Side-chain changes in a minibinder against a Nocardiaceae dehydratase

The target was a dehydratase from Nocardiaceae, with this sequence: MTDTAPTPDLAEFPLRRRGAYFEKFETGKVFPHHWGRSITTADNVLFSTALAHWSPLYLNAEYARAHGHKDSQLNPFLVLCTVVGLSVEDLSESAGPFLGIEECVFERPVYPGDTVRTESVVLDSRPSASRPGYGIVTWRTTAFDQNDEVILRFVRKNLLAGQKLL

The starting minibinder, our first reference, was: KRISFSIDVDSDGKMTKEEYIKKLIREAIRQRREIRRIAEENDLDDEEVQMLFDFAKFALLMQLMQVLSSEEEEVPDFSVDIEAVED

Predicted complex (target, then binder):
């Protein structure tokens, strides 16, 4: 005996956009991004290899130790991408293009096994002059290691839809 | 001294994908000269210089992926900057 229920038409299931509209980002609002993530040697090797970043600091622990590091250093751009990824649910999952990262400074080296957490603060939010119904939001994001030491800071901008467009 | 990295997308500047690709090539050349200047002016060691080249490759790859993933005929302009920042 077979159950032959009709196949639902996927076009009838609209994709629901999760996210924050630009109007929700008031200057000074703080987002302590909830998740953290430990970054591993496996992450480091995969990322560095994919980008053809062949520095022995990332890939050779003997070399890194000879140069004052306790272990191979995590690729700073892997750390950056990880930090951006930890912020996405709170800041930029709504539609709208990335507009830039500014003032990106790597404050301290990060090593395999370190755990990263992040927080962001709204620096500015304003309607876009060139894209009606959209706004431009500017955040400062700061990343910390497990000892609450700052490892990375940057300013990020995105174009975000306003509430009326969604 | 600290080194600051920036990538900026000009949402009002538009160019064709062909113009964008040509700009990426010119930017790769310009960034090599700029990295040499910054390294000399700030007495950077080889590891610091390697990080600047790693940034340049990362930034250009990100911009290339952006143009390759776009379905539009025109894409926004961009800039990539490296500067020494007093701390």
């Amino acid at each position: 005996m077979t159950d032959t229920a009709p196949t639902p038409d996927l076009a009838e299931f609209p994709l629901r956009r999760r996210g924050a509209y630009f109007e929700k980002f008031e200057t000074g609002k703080v987002f302590p991004h909830h998740w953290g993530r430990s970054i591993t040697t496996a992450d480091n090797v995969l990322f560095s290899t994919a980008l053809a970043h062949w520095s022995p600091l990332y890939l050779n622990a003997e070399y890194a130790r000879a140069h004052g590091h306790k272990d191979s250093q995590l690729n700073p751009f892997l750390v950056l991408c990880t930090v951006v990824g930890l912020s996405v649910e709170d800041l930029s999952e709504s539609a709208g293009p990335f507009l830039g990262i500014e003032e990106c400074v790597f404050e301290r080296p990060v090593y395999p096994g370190d755990t990263v957490r992040t927080e962001s603060v709204v620096l500015d939010s304003r309607p876009s002059a060139s894209r009606p119904g959209y706004g431009i939001v500017t955040w400062r994001t700061t990343a910390f290691d497990q000892n609450d030491e700052v490892i990375l800071r940057f300013v990020r901008k995105n174009l975000l839809a306003g509430q009326k467009l969604l | 001294k600290r080194i600051s990295f920036s990538i900026d997308v000009d949402s009002d500047g538009k160019m064709t994908k062909e113009e964008y690709i040509k700009k990426l090539i010119r930017e790769a050349i310009r960034q090599r000269r700029e990295i040499r200047r910054i390294a000399e002016e700030n007495d950077l060691d080889d590891e610091e210089v390697q990080m600047l080249f790693d940034f340049a490759k990362f930034a250009l790859l990100m911009q290339l992926m952006q143009v390759l993933s776009s379905e539009e005929e025109e894409v926004p302009d961009f800039s990539v900057d490296i500067e020494a920042v007093e701390d």

Every structure and binding outcome here was computed rather than measured.

Lys57→Glu in the binder was evaluated first, and the predicted effect on binding was unfavorable. From the binder's second helix, the lysine had hydrogen-bonded to the backbone of target Ala52 and rested against target His53. Glutamate only grazed His53. A carboxylate cannot donate a hydrogen bond to a backbone carbonyl, which probably contributed to the loss.

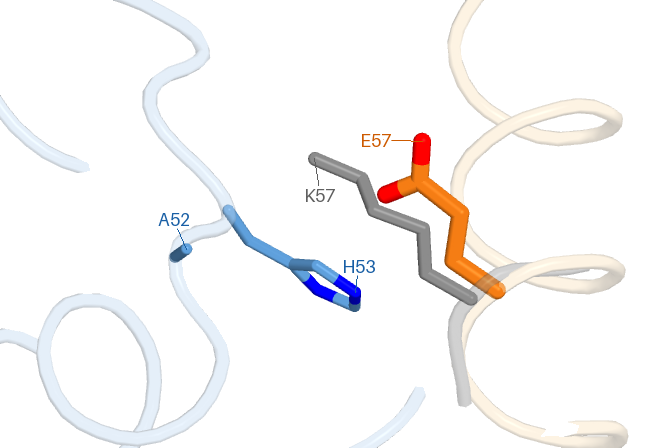
Lys57→Glu beside target Ala52 and His53, with the old side chain in gray, the new one in orange and target residues in blue. Only one of the repeated predictions is pictured each time, with dashes for its possible hydrogen bonds; only those that persist from model to model count as bonds in the text.

Next came Ser4→Gly/Phe5→Ile/Asp12→Leu/Lys57→Arg, and relative to the reference, predicted binding deteriorated sharply. The variant could not be placed reliably on the target. Previously, Phe5 in the binder's first strand had lain against target Cys104 and Phe106, and Asp12 in the following loop had hydrogen-bonded to target Ser130. With four changes at once, none could be singled out.

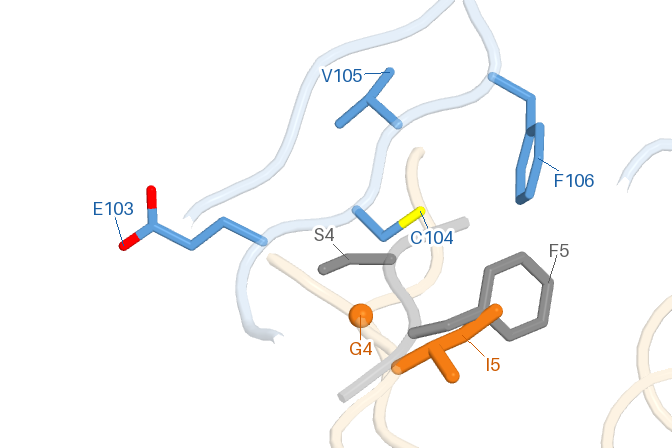
Ser4→Gly and Phe5→Ile near target Glu103, Cys104, Val105 and Phe106.

The Ser11→Ile variant was a keeper, predicted to bind better. Serine in this binder loop had hardly reached target Leu99, whereas isoleucine nestled against target Leu99, Arg131 and Leu159. The larger, nonpolar side chain presumably covered a hydrophobic patch that serine had left open. This variant became the reference.

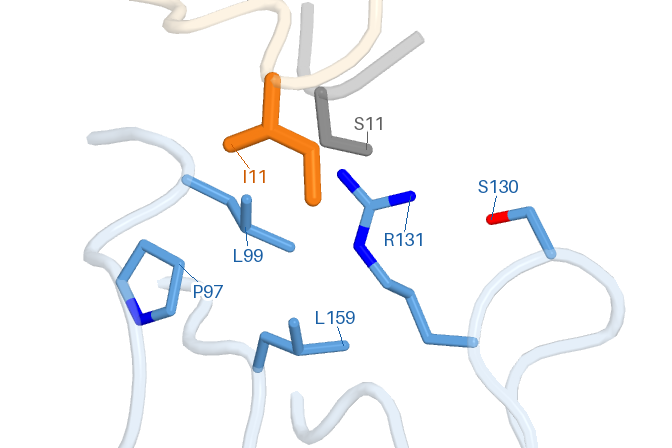
Ser11→Ile among target Pro97, Leu99, Ser130, Arg131 and Leu159.

For Leu61→Glu, the modelled consequence for complex formation was a loss. Both side chains, on the binder's second helix, touched target Leu51, so the contacts alone did not explain it. One possibility is the cost of holding a charge against a nonpolar neighbor.

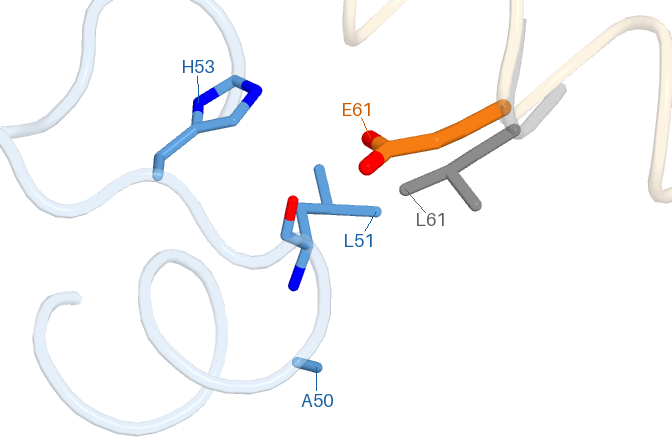
Leu61→Glu beside target Ala50, Leu51 and His53.

The short version for Phe5→Trp was that worse binding was expected. Tryptophan kept the contacts with target Cys104 and Phe106, reached target Phe77 and added a backbone hydrogen bond to target Glu103. However, binder Met51 lost its contact with Phe77, and binder Ser6 its hydrogen bond to Glu103. The bulkier ring may have gained ground at its neighbors' expense.

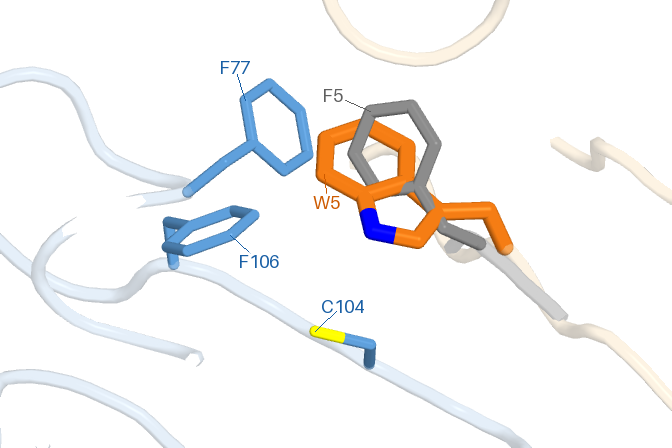
Phe5→Trp with target Phe77, Cys104 and Phe106.

When Ile7→Trp/Ile11→Tyr/Gln50→His/Asp54→Phe was evaluated, the prediction was strongly unfavorable, and no dependable bound arrangement emerged. In the reference, binder Ile7 had paired with the backbone of target Ile101, Ile11 had covered the patch around target Leu99, and Gln50 had touched target Ser55. Binder Asp54 had hydrogen-bonded to target His53 and Tyr58. Four new rings may have been too much bulk, although their separate effects remained unknown.

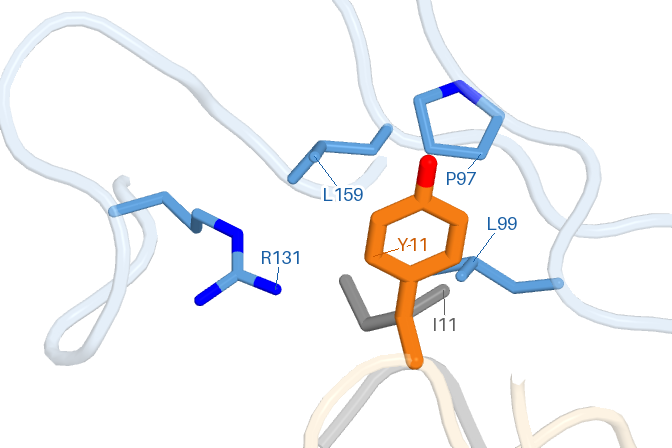
Ile11→Tyr, with the variant laid onto the reference pose, near target Pro97, Leu99, Arg131 and Leu159.

With Phe5→Tyr, computed binding fell far below that of the reference. The phenylalanine had sat against target Cys104 and Phe106, but the tyrosine variant found no convincing position. The only addition was a hydroxyl, which suggests that this nonpolar site had little tolerance for extra length or polarity.

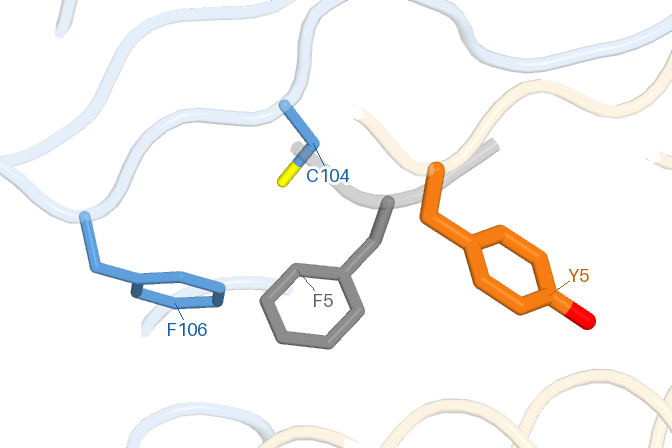
Phe5→Tyr beside target Cys104 and Phe106.

The Phe58→His variant was one to drop, predicted to bind far worse. From the second helix, Phe58 had reached into a hydrophobic pocket formed by target Phe47, Leu51, Phe77, Leu80 and Cys81. With histidine, the binder's placement became uncertain. A smaller, more polar ring was probably a poor match for that lining.

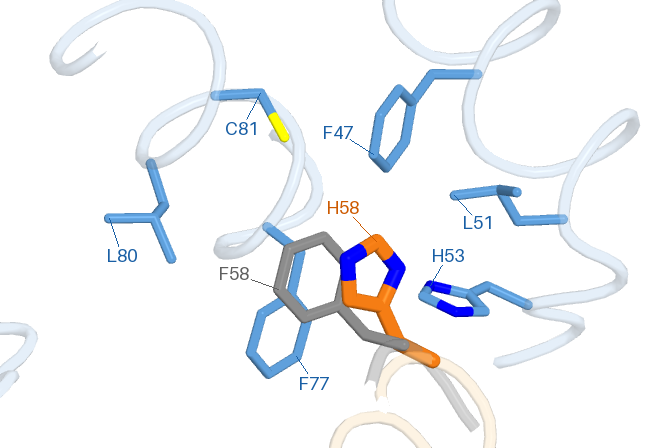
Phe58→His among target Phe47, Leu51, His53, Phe77, Leu80 and Cys81.

For Leu61→Thr, the predicted consequence for binding was a gain. Threonine touched target Leu51, as leucine and glutamate had, so the local contacts gave no clear reason. Farther away, binder Ile7 met target Phe98, and binder Asp8 was no longer close to the like charge of target Glu102. Those shifts may have outweighed the loss of binder Phe5's packing against target Cys104 and binder Ser6's hydrogen bond to target Glu103. Thr61 joined Ile11 in the reference.

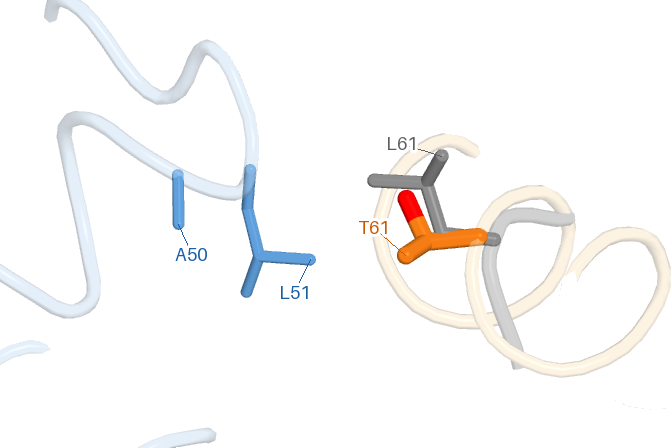
Leu61→Thr beside target Ala50 and Leu51.

Ser4→Val was evaluated next, and the computed call was unfavorable. Valine lay against target Glu103 and Val105, which serine had only brushed. Elsewhere, some contacts formed, but binder Ile7 left target Phe98 and binder Asp8 again approached target Glu102. A closer fit at one point may have cost a better fit along the strand.

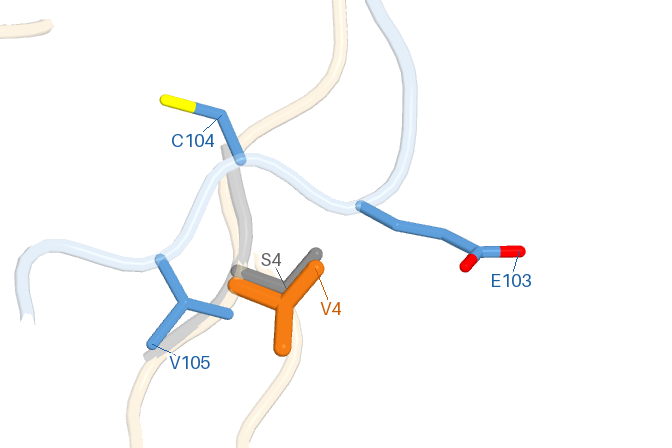
Ser4→Val opposite target Glu103, Cys104 and Val105.

With Ser6→Asn, predicted binding stayed about level with the reference. Serine had made only glancing contacts here, while asparagine hydrogen-bonded to the backbone of target Glu103, as binder Ser4 now did too. Such bonds may merely have replaced bonds to water. The change was not carried forward.

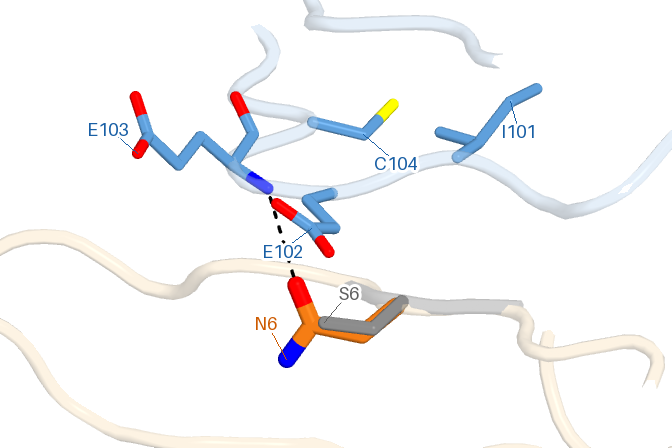
Ser6→Asn opposite target Ile101, Glu102, Glu103 and Cys104.

The Ile7→Leu variant was a discard, with much weaker modelled binding. Leucine preserved the backbone pairing with target Ile101 but lost target Phe98, and binder Asp8 returned toward target Glu102. Earlier references had shared those features, so they hardly explained the size of the drop. Isoleucine's beta-branched shape, which favors strands, may also have mattered.

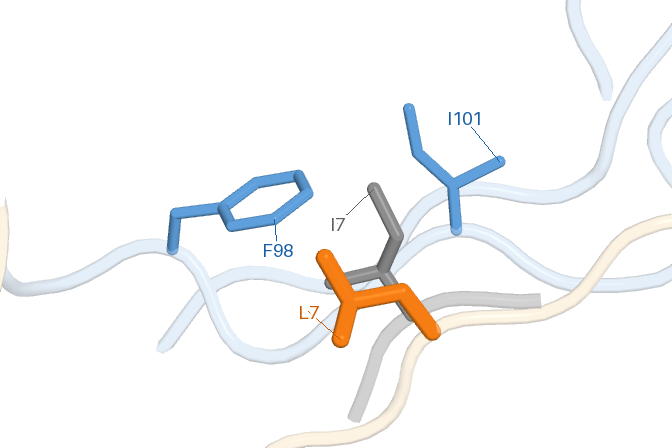
Ile7→Leu near target Phe98 and Ile101.

For Phe5→Leu/Val9→Phe/Met51→Leu/Leu52→Ala, the computed consequence for complex formation was a gain. Binder Leu5 kept target Phe106, added target Phe77 and made backbone hydrogen bonds with both target Glu103 and Cys104. Binder Leu51 retained methionine's contacts with target Pro76 and Phe77 and also reached Phe106. Binder Phe9 had the same partners as valine, target Phe98 and Leu99, while binder position 52 made no lasting contact before or after.

Binder Arg2 also gained hydrogen bonds to the backbone of target Phe106 and Glu107, although binder Ile7 lost target Phe98. The two leucines may have shared the nonpolar surface more comfortably, but no change was tested alone. All four entered the reference.

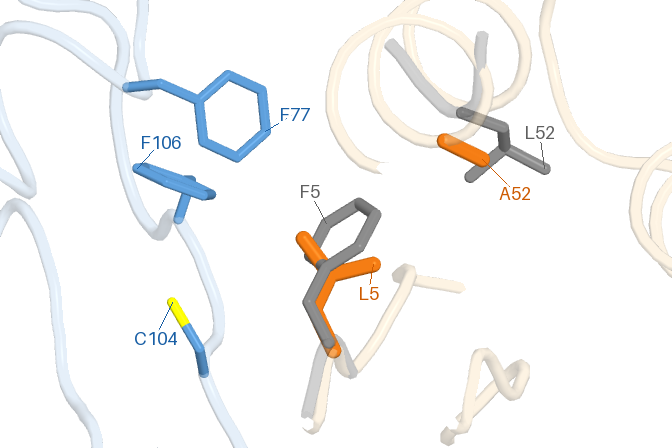
Phe5→Leu and Leu52→Ala, shown with target Phe77, Cys104 and Phe106.

The short version for Phe58→Tyr was a prediction of far worse binding. Tyrosine kept target Phe77 and met target His53, but gave up target Phe47, Leu51 and Cys81. Binder Leu5 also lost its contact with Phe77 and its backbone bond to target Glu103. As with histidine, the pocket seemed to reject a polar group.

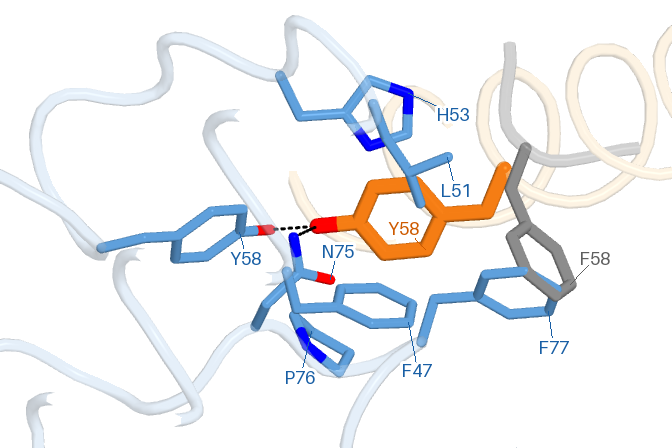
Phe58→Tyr with target Phe47, Leu51, His53, Tyr58 and Phe77.

With Arg2→Asn/Asp12→Glu/Glu47→Ala/Phe58→Tyr, expected binding deteriorated greatly against the reference, and no trustworthy complex was obtained. Binder Arg2 had formed a salt bridge with target Glu107, Asp12 a hydrogen bond with target Ser130, and Glu47 contacts with target Leu57 and His69. Phe58→Tyr had been very damaging alone and could have sufficed here, leaving the other changes unresolved.

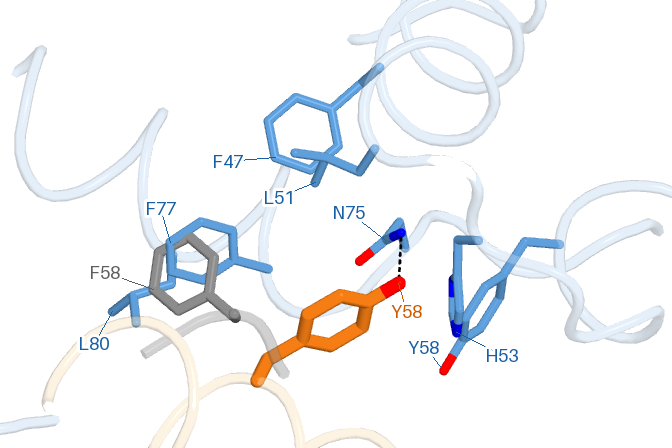
Phe58→Tyr near target Phe47, Leu51, His53, Phe77 and Leu80.

The best design overall carried Phe5→Leu/Val9→Phe/Ser11→Ile/Met51→Leu/Leu52→Ala/Leu61→Thr. It had a confidently modelled interface and was predicted to bind far better than the start.

Its sequence was: KRISLSIDFDIDGKMTKEEYIKKLIREAIRQRREIRRIAEENDLDDEEVQLAFDFAKFALTMQLMQVLSSEEEEVPDFSVDIEAVED

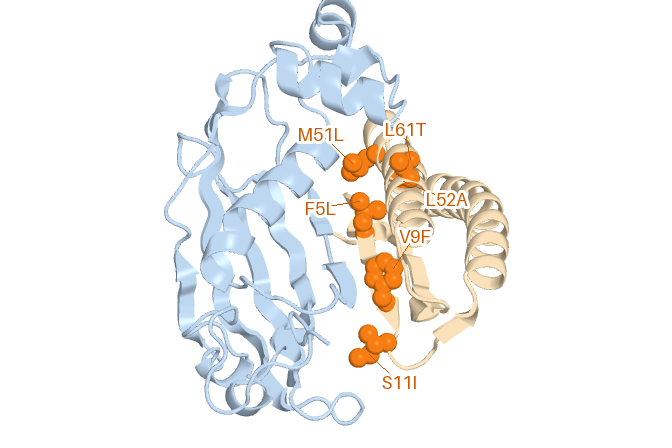
The whole final complex, with the target in pale blue, the binder in pale orange and side chains that differ from the start as orange spheres.

So what did this target want? The predictions favored a binder strand whose positions 5, 7 and 9 paired with the target backbone between Leu99 and Cys104. They preferred isoleucine to leucine at binder position 7, serine to valine at 4, and isoleucine to serine at 11, against the target's Leu99 patch. Leucines at binder positions 5 and 51, facing target Phe77 and Phe106, were favored as part of a set with Phe9 and Ala52.

On the binder's helix, the predictions favored phenylalanine at 58 for the hydrophobic pocket, lysine at 57 to donate a hydrogen bond, and small, neutral threonine at 61. Binder Arg2, Asp12, Glu47 and Asp54 supplied further polar contacts, though none was tested alone. The changes to avoid, by these predictions, were polar rings at binder position 58, tyrosine or tryptophan at 5, and glutamate at 57 or 61.